# Side-chain changes in a nanobody designed against a *Streptomyces* DUF952 protein

The starting design was a 121-residue nanobody (VHH), modelled with its CDRs and part of its framework against a DUF952 domain-containing protein from *Streptomyces*. All structures and outcomes were computed, so each verdict rests on prediction and not on experiment.

Target sequence, possibly one domain of the protein: MLFHVVPLDDWLLAPDRPYAPRALAEDGFISCTPDEKQALAVADARFREAVGPLMALMIDERRLDARVCWDPAPRIHGRVNRSAVAGMLEVRRDDEGRAVDLALWS

Starting nanobody: QVQLVESGGGLVQAGGSLRLSCAASGYTFNNWIFGWFRQAPGKEREGVAAMLWSSGLALYADSVKGRFTISRDKGKNTVYLQMDSLKPEDTATYYCAAVRIKDVPEGWSHWGQGTQVTVSS

Co-folded model of the target and the binder:
Amino acid sequence: MLFHVVPLDDWLLAPDRPYAPRALAEDGFISCTPDEKQALAVADARFREAVGPLMALMIDERRLDARVCWDPAPRIHGRVNRSAVAGMLEVRRDDEGRAVDLALWS
Amino acid sequence: QVQLVESGGGLVQAGGSLRLSCAASGYTFNNWIFGWFRQAPGKEREGVAAMLWSSGLALYADSVKGRFTISRDKGKNTVYLQMDSLKPEDTATYYCAAVRIKDVPEGWSHWGQGTQVTVSS
């Protein structure tokens, strides 16, 4: 299971297209983490100023069309087919924007 | 069973306004997201706006920011799209959609039949 932090609007408004964050065009890959703790650390380090809901995608490598390489963290070298996403967790942030928990979003 | 019924589409001149409505039937929508989508002939369906039902927090496509407003009336179980400063490129069939928050990864689960919006120059 790979984890990727994303603002919710990036997911919702283009439901018929594979997911392609700006970083894919800029870096040639999508950075992921191998577990929830590292996903939370990424959210805390890089997404403190994000406006609106922030999510962690749960990506099933077995359903993913794009190639995954580890160096040392997992990197997706292509767009993410939406059928590869097994779930989402809400990144809960405190008043200072610190990422404090990953929770089922209900 | 959730059912979505759109209304309010029509013909309007460029620069004009329309308000779309989406009547939703069902129990409570506290953990739901509603959205408006559009599709013009020969183009892919695209998201226009989305809103968390409970908080009213709204998200917009860049092409409509500042011109369109999504809202809801909880008492009427109705979602709205206020469309101002309409342009010919806004011409499309507009669809209301809904999904429970827990089902977001699987995609939008409920769709209306659509209402036509035509903007003439």
């Amino acid at each position: 299971m790979l984890f990727h932090v994303v603002p919710l609007d990036d997911w919702l408004l283009a439901p018929d297209r594979p997911y392609a964050p700006r970083a894919l065009a800029e870096d040639g890959f999508i950075s992921c983490t191998p577990d929830e703790k590292q996903a939370l650390a990424v959210a805390d380090a890089r997404f403190r100023e994000a406006v609106g809901p922030l999510m962690a995608l749960m990506i099933d490598e077995r359903r993913l069309d794009a190639r995954v390489c580890w160096d040392p963290a997992p990197r997706i070298h292509g767009r993410v087919n939406r059928s590869a996403v097994a779930g989402m967790l809400e990144v809960r942030r405190d008043d200072e924007g610190r990422a404090v928990d990953l929770a089922l979003w209900s | 069973q959730v059912q979505l019924v759109e209304s309010g589409g029509g013909l309007v001149q460029a620069g004009g306004s329309l308000r779309l409505s989406c009547a939703a039937s069902g129990y409570t929508f506290n953990n739901w997201i509603f959205g408006w989508f559009r599709q013009a002939p020969g183009k892919e369906r695209e998201g226009v706006a989305a809103m968390l039902w409970s908080s009213g927090l709204a998200l917009y496509a860049d092409s409509v920011k500042g011109r369109f407003t999504i809202s809801r009336d909880k008492g009427k179980n109705t979602v709205y799209l206020q469309m101002d400063s309409l342009k010919p490129e806004d011409t499309a069939t507009y669809y209301c959609a809904a999904v429970r928050i827990k089902d977001v990864p699987e995609g939008w689960s409920h769709w209306g039949q659509g209402t036509q919006v035509t903007v003439s120059s």

Residues are numbered sequentially along each chain, without an antibody numbering scheme. The nanobody's I33, V104 and W108 gathered around L12 in a target helix, while its I33, L52 and I101 lay against W105 near the target's C-terminus. Its V104 and P105 met the target strand bearing M88. In the framework, F37 touched target P15, R45 formed a salt bridge with target D16, and G47 made a backbone hydrogen bond with target L13. Each variant was compared with the parent sequence, meaning the best design up to that point.

## 1. L59W

The binder's L59, in CDR2, rested against D9 of the target helix. With tryptophan there, predicted affinity fell and the parent was kept. W59 reached target L8, D9, L12, L13 and P53, so wider contact did not mean a better fit, perhaps because the bulky ring sat awkwardly against the helix.

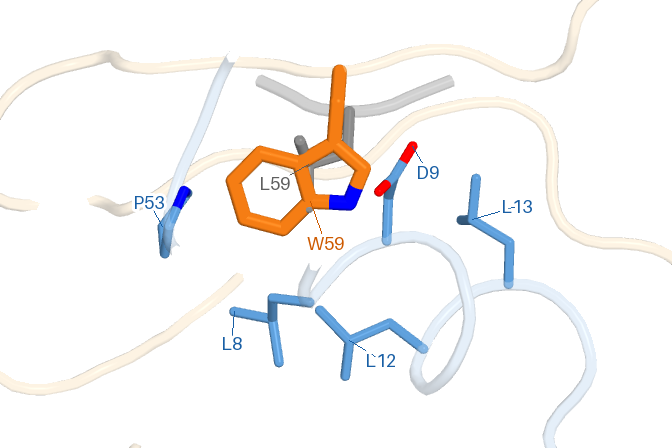
L59W beside target L8, D9, L12, L13 and P53, with the old side chain gray, the new one orange and target residues blue. In every panel, a dashed line is a polar contact in that particular model; the text counts only contacts that most of the models share.

## 2. L57M

L57, also in CDR2, lay against P53 in a target loop. Methionine was predicted to be harmless but no improvement, and leucine stayed. M57 touched target G52 as well as P53, an extra contact that apparently counted for little.

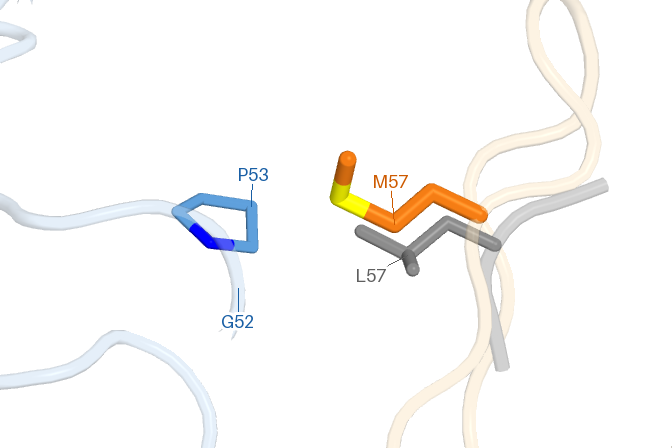
L57M with target G52 and P53.

## 3. L59Q

Glutamine replaced the binder leucine that met target D9. The variant was far less likely to bind, by the model, and was dropped. It could not be placed reliably on the target. Although an amide could in principle hydrogen-bond to aspartate, leucine's nonpolar shape seemed to matter more.

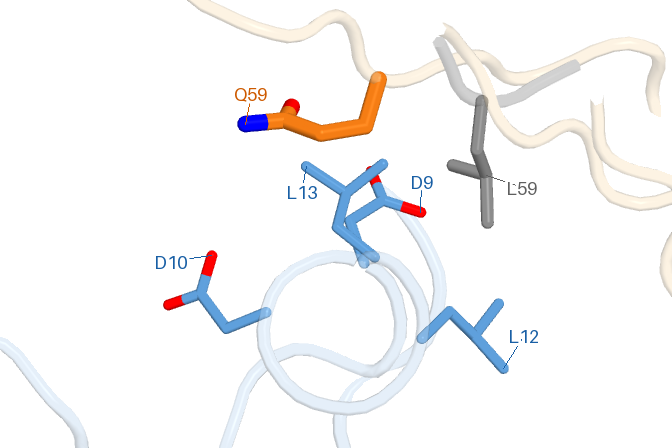
L59Q near target D9, D10, L12 and L13.

## 4. L59I

The same leucine beside target D9 became its isomer, isoleucine. This variant ranked far worse and was rejected, with no dependable binding geometry. Hydrophobicity alone was evidently insufficient. Isoleucine branches closer to the backbone, and together with the tryptophan and glutamine results this suggested a site suited to leucine's particular shape.

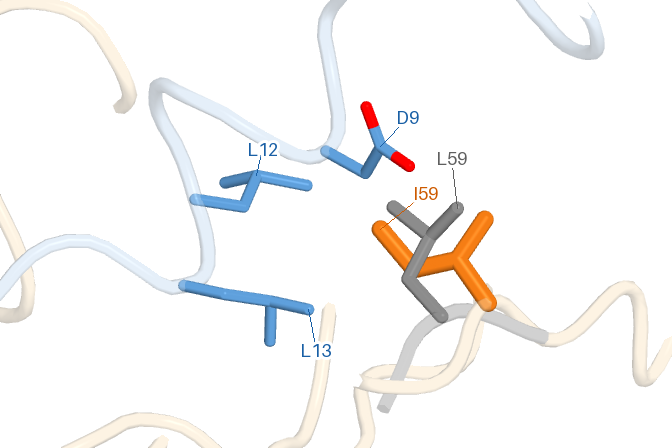
L59I near target D9, L12 and L13.

## 5. N31F/L57F/I101L/K102R

In the parent, N31 of CDR1 grazed target S106 and L57 met target P53. In CDR3, I101 lay on target W105 and K102 had no stable partner. The variant was expected to be a weaker binder and was discarded. Its placement was uncertain, and no single change could be blamed.

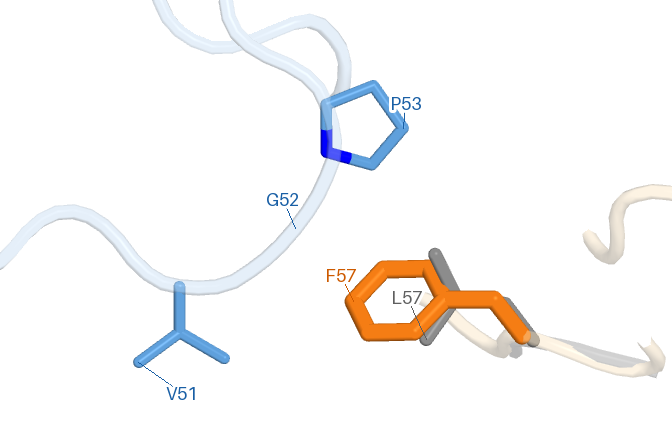
L57F, one of this variant's changes, near target V51, G52 and P53.

## 6. N31Q/I33N/L57Y/W108Y

Alongside N31, near target S106, and L57, on target P53, this variant altered two central binder residues. I33 contacted target L12 and W105, while W108 lay against target L12 and P15 and hydrogen-bonded to the L12 backbone. Predicted affinity fell sharply, and the parent stood. No credible complex emerged. Disturbing the nonpolar cover of L12 was a plausible cause, although the changes were not separated.

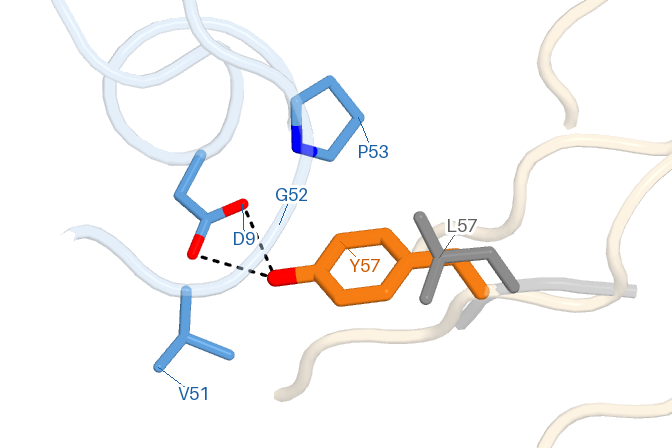
L57Y near target D9, V51, G52 and P53.

## 7. A50Y/L52F/K102L/W108D

In CDR2, A50 brushed target L12 and L13, and L52 rested on target W105. In CDR3, K102 lacked a lasting contact, whereas W108 engaged target L12 and P15. The combination was predicted to be very harmful and was abandoned. The model found no convincing arrangement of the chains. Tyrosine may have crowded the helix, or aspartate may have poorly replaced the large indole, but neither was tested alone.

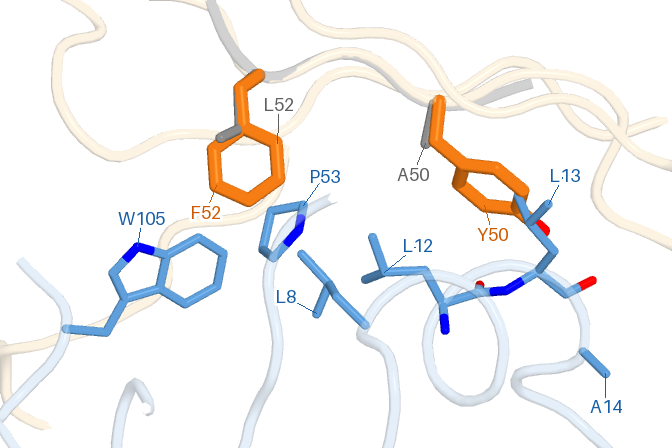
A50Y and L52F, with the variant overlaid on the parent's pose, near target L8, L12, L13, A14, P53 and W105.

## 8. L57Q

The binder leucine against target P53 was exchanged for glutamine. The variant ranked about level with the parent, which was retained. Q57 still lay against P53, suggesting that this position did not need a hydrophobic side chain.

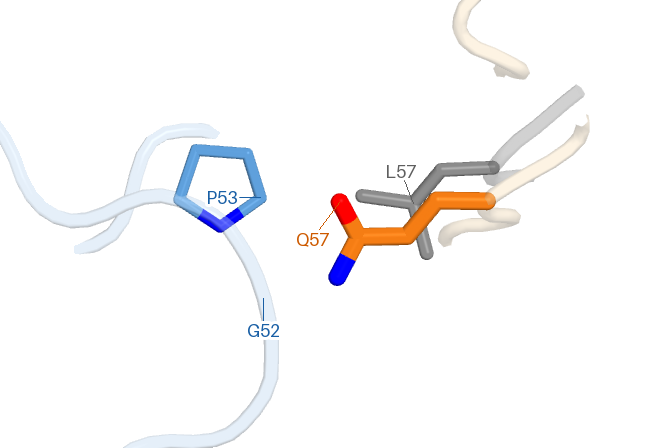
L57Q with target G52 and P53.

## 9. L52F

The binder's L52, which contacted target W105, was now changed on its own. The variant was expected to be a stronger binder and became the parent sequence. F52 kept W105 and also reached target L8, so the larger ring probably linked the two hydrophobic residues better. This gain came even though the binder's F37 and W108 lost contact with target P15. The same change had been part of variant 7, showing how a combination can hide a useful substitution.

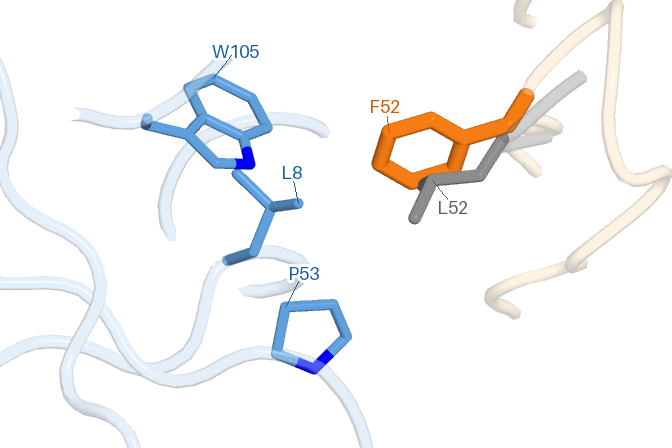
L52F with target L8, P53 and W105.

## 10. I33V

I33, in CDR1, lay against target L12 and W105. Shortening it to valine lowered predicted affinity, so isoleucine was kept. V33 only grazed L12 and no longer reached W105, consistent with looser packing after the loss of one carbon.

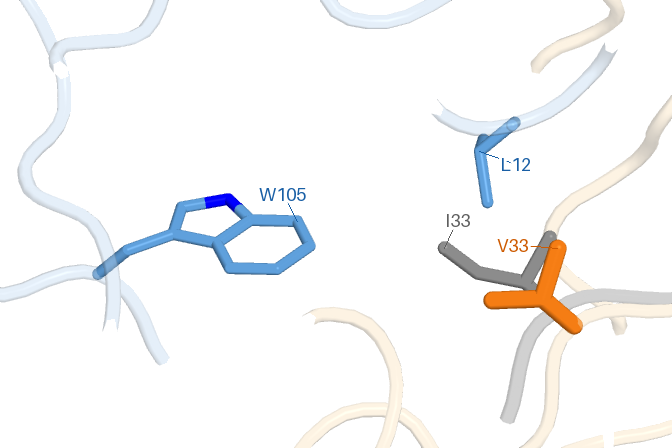
I33V with target L12 and W105.

## 11. L57T

Threonine replaced the binder leucine on target P53. Predicted affinity was essentially unchanged, and the parent stayed. T57 made no persistent contact with the target, implying that the P53 contact was dispensable.

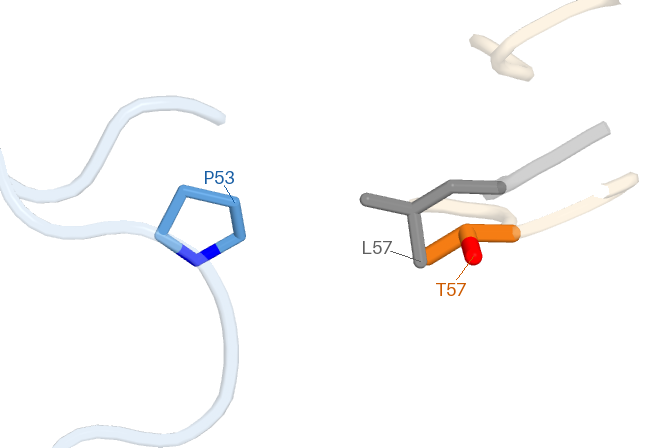
L57T near target P53.

## 12. L57P/L59H/V104S/E106D

In this parent, L57 touched target P53, L59 met target L8 and D9, and E106 of CDR3 skimmed target R82. V104 lay against target L12, M88 and W105, with a backbone hydrogen bond to target W11. The variant was expected to be a much weaker binder and was set aside. It had no trustworthy pose. Losing the sensitive L59 or the nonpolar V104 could have been responsible, though the individual effects remained unknown.

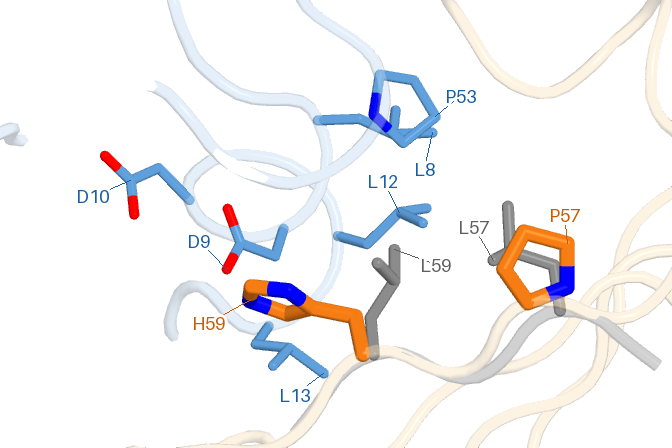
L59H and L57P, with the variant overlaid on the parent's pose, near target L8, D9, D10, L12, L13 and P53.

## 13. P105H

The binder's P105, in CDR3, sat against target V85, G87 and M88. With histidine, predicted affinity rose, and the variant became the new parent. H105 lay along target V85, A86 and G87. Elsewhere, the binder's R45 gained packing against target D16, while its V104 lost target W105. The flat imidazole may have suited the small residues of this strand, or removing proline may have let the loop settle differently.

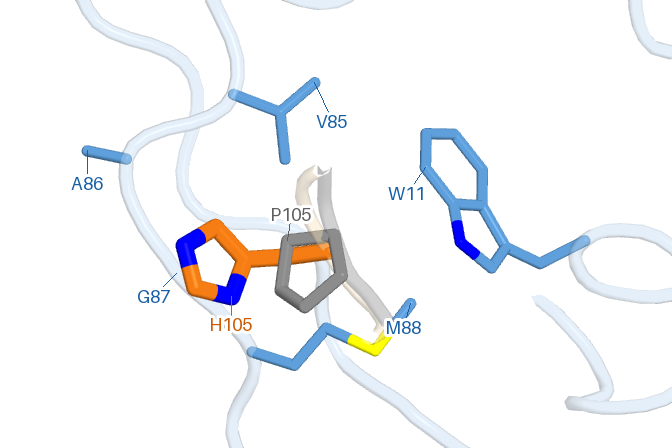
P105H with target W11, V85, A86, G87 and M88.

## 14. I33V/A58P/I101Q/E106S

By now the binder's I33 contacted only target L12, A58 in CDR2 had no regular partner, and E106 grazed target R82. I101 lay against target W105 and S106, with a backbone hydrogen bond to W105. The variant was more likely to bind, by the model, and all four changes were carried forward.

Q101 preserved the interactions with W105 and added a hydrogen bond to the backbone of target S106, while the binder's V104 regained W105. V33 only brushed target L12, P58 made no stable contact, and the binder's new S106 barely reached target R82. The added hydrogen bond was a plausible contributor, but no change was isolated. In particular, I33V had ranked worse alone in an earlier parent and may simply have been tolerated here.

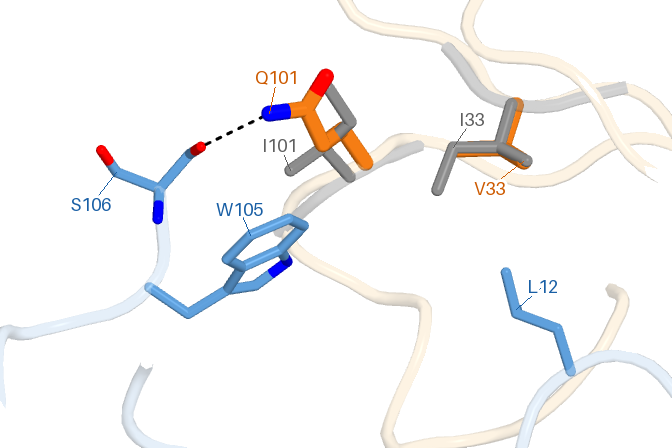
I101Q and I33V with target L12, W105 and S106.

## 15. K102Y

The binder's K102 had no consistent contact with the target. Tyrosine was predicted to be harmful, and lysine remained. Y102 made only glancing contact with target W105, which did not explain the decline.

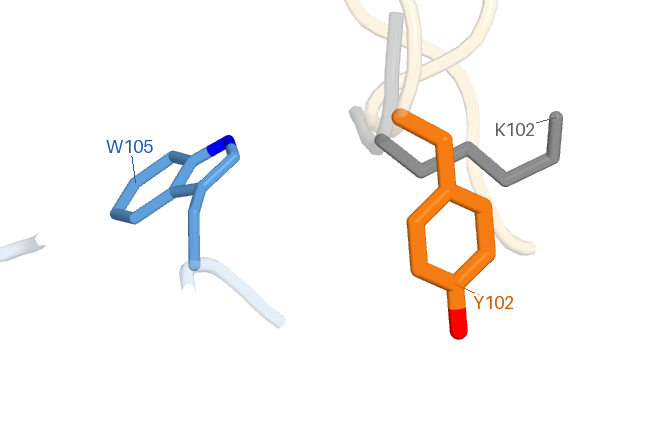
K102Y near target W105.

## 16. F52N

The binder's F52 spanned target L8 and W105. The asparagine variant ranked worse and was not adopted. N52 held neither contact. Phenylalanine had now outranked both leucine and asparagine, supporting the inference that this site rewarded a large nonpolar side chain.

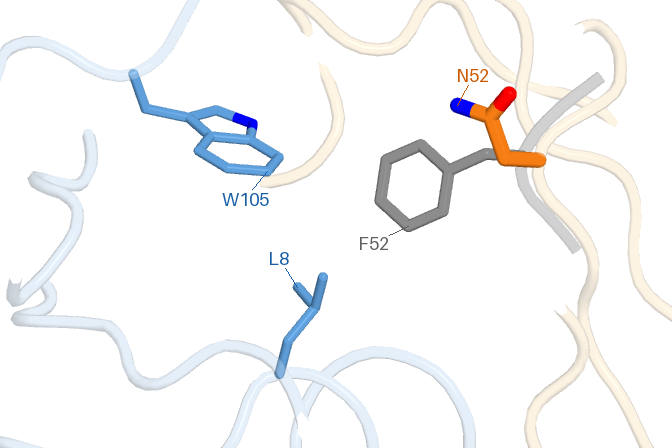
F52N with target L8 and W105.

## 17. L57T

Threonine was tried again at binder position 57, where leucine now scarcely touched target P53. The change was predicted to be neutral, and the parent was unchanged. T57 again had no steady partner, as might be expected of a peripheral position.

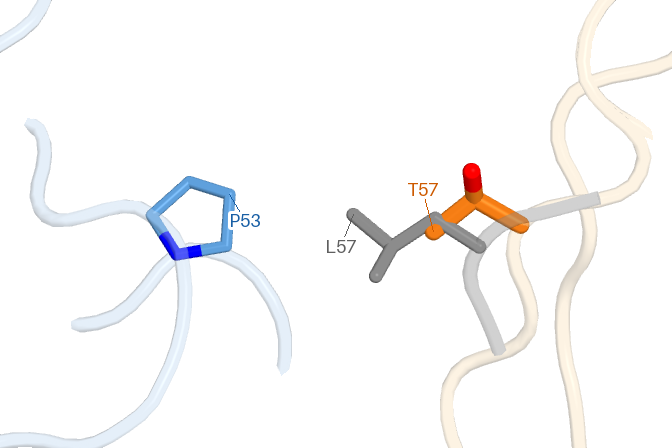
L57T near target P53.

## The final design and what the target favors

The best design was variant 14, which carried I33V/L52F/A58P/I101Q/P105H/E106S. It ranked far better than the start, and its interface was predicted with confidence.

Final nanobody: QVQLVESGGGLVQAGGSLRLSCAASGYTFNNWVFGWFRQAPGKEREGVAAMFWSSGLPLYADSVKGRFTISRDKGKNTVYLQMDSLKPEDTATYYCAAVRQKDVHSGWSHWGQGTQVTVSS

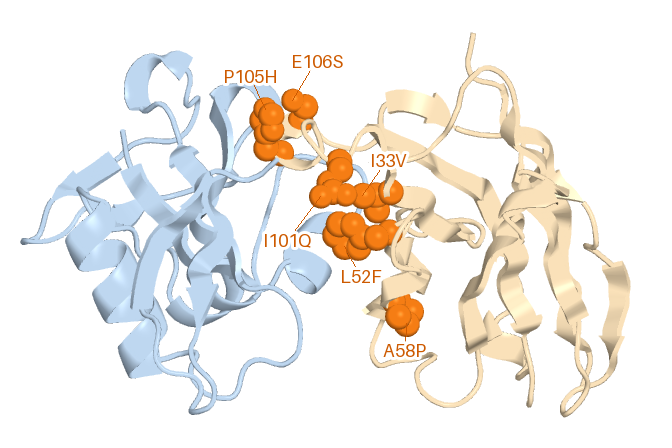
The final complex, with the target pale blue, the binder pale orange and side chains that differ from the start as orange spheres.

The predictions favored well-fitted nonpolar contact with the target's L8, L12 and W105. Binder position 52 did best with an aromatic ring bridging L8 and W105, and position 59 with leucine against L8 and D9. The binder's V104 and W108 covered L12 and hydrogen-bonded to target W11 and L12, respectively, although both were changed only in combinations.

Around this core, histidine was preferred to proline at binder position 105, finally lying against target V85, G87 and M88. Glutamine at 101 was compatible with packing on target W105 while bonding to the S106 backbone. The framework supplied salt bridges from E44 to target R17 and from R45 to target D16, along with W111 against D16 and the backbone bond from G47 to target L13. These framework positions were never varied.

The predictions argued against replacing the binder's L59, putting a small polar residue at 52 or tyrosine at 102, and shortening I33 on its own. Position 57 accepted methionine, glutamine or threonine without benefit. Above all, they favored side chains that fitted the target's hydrophobic surface over those that merely touched more of it.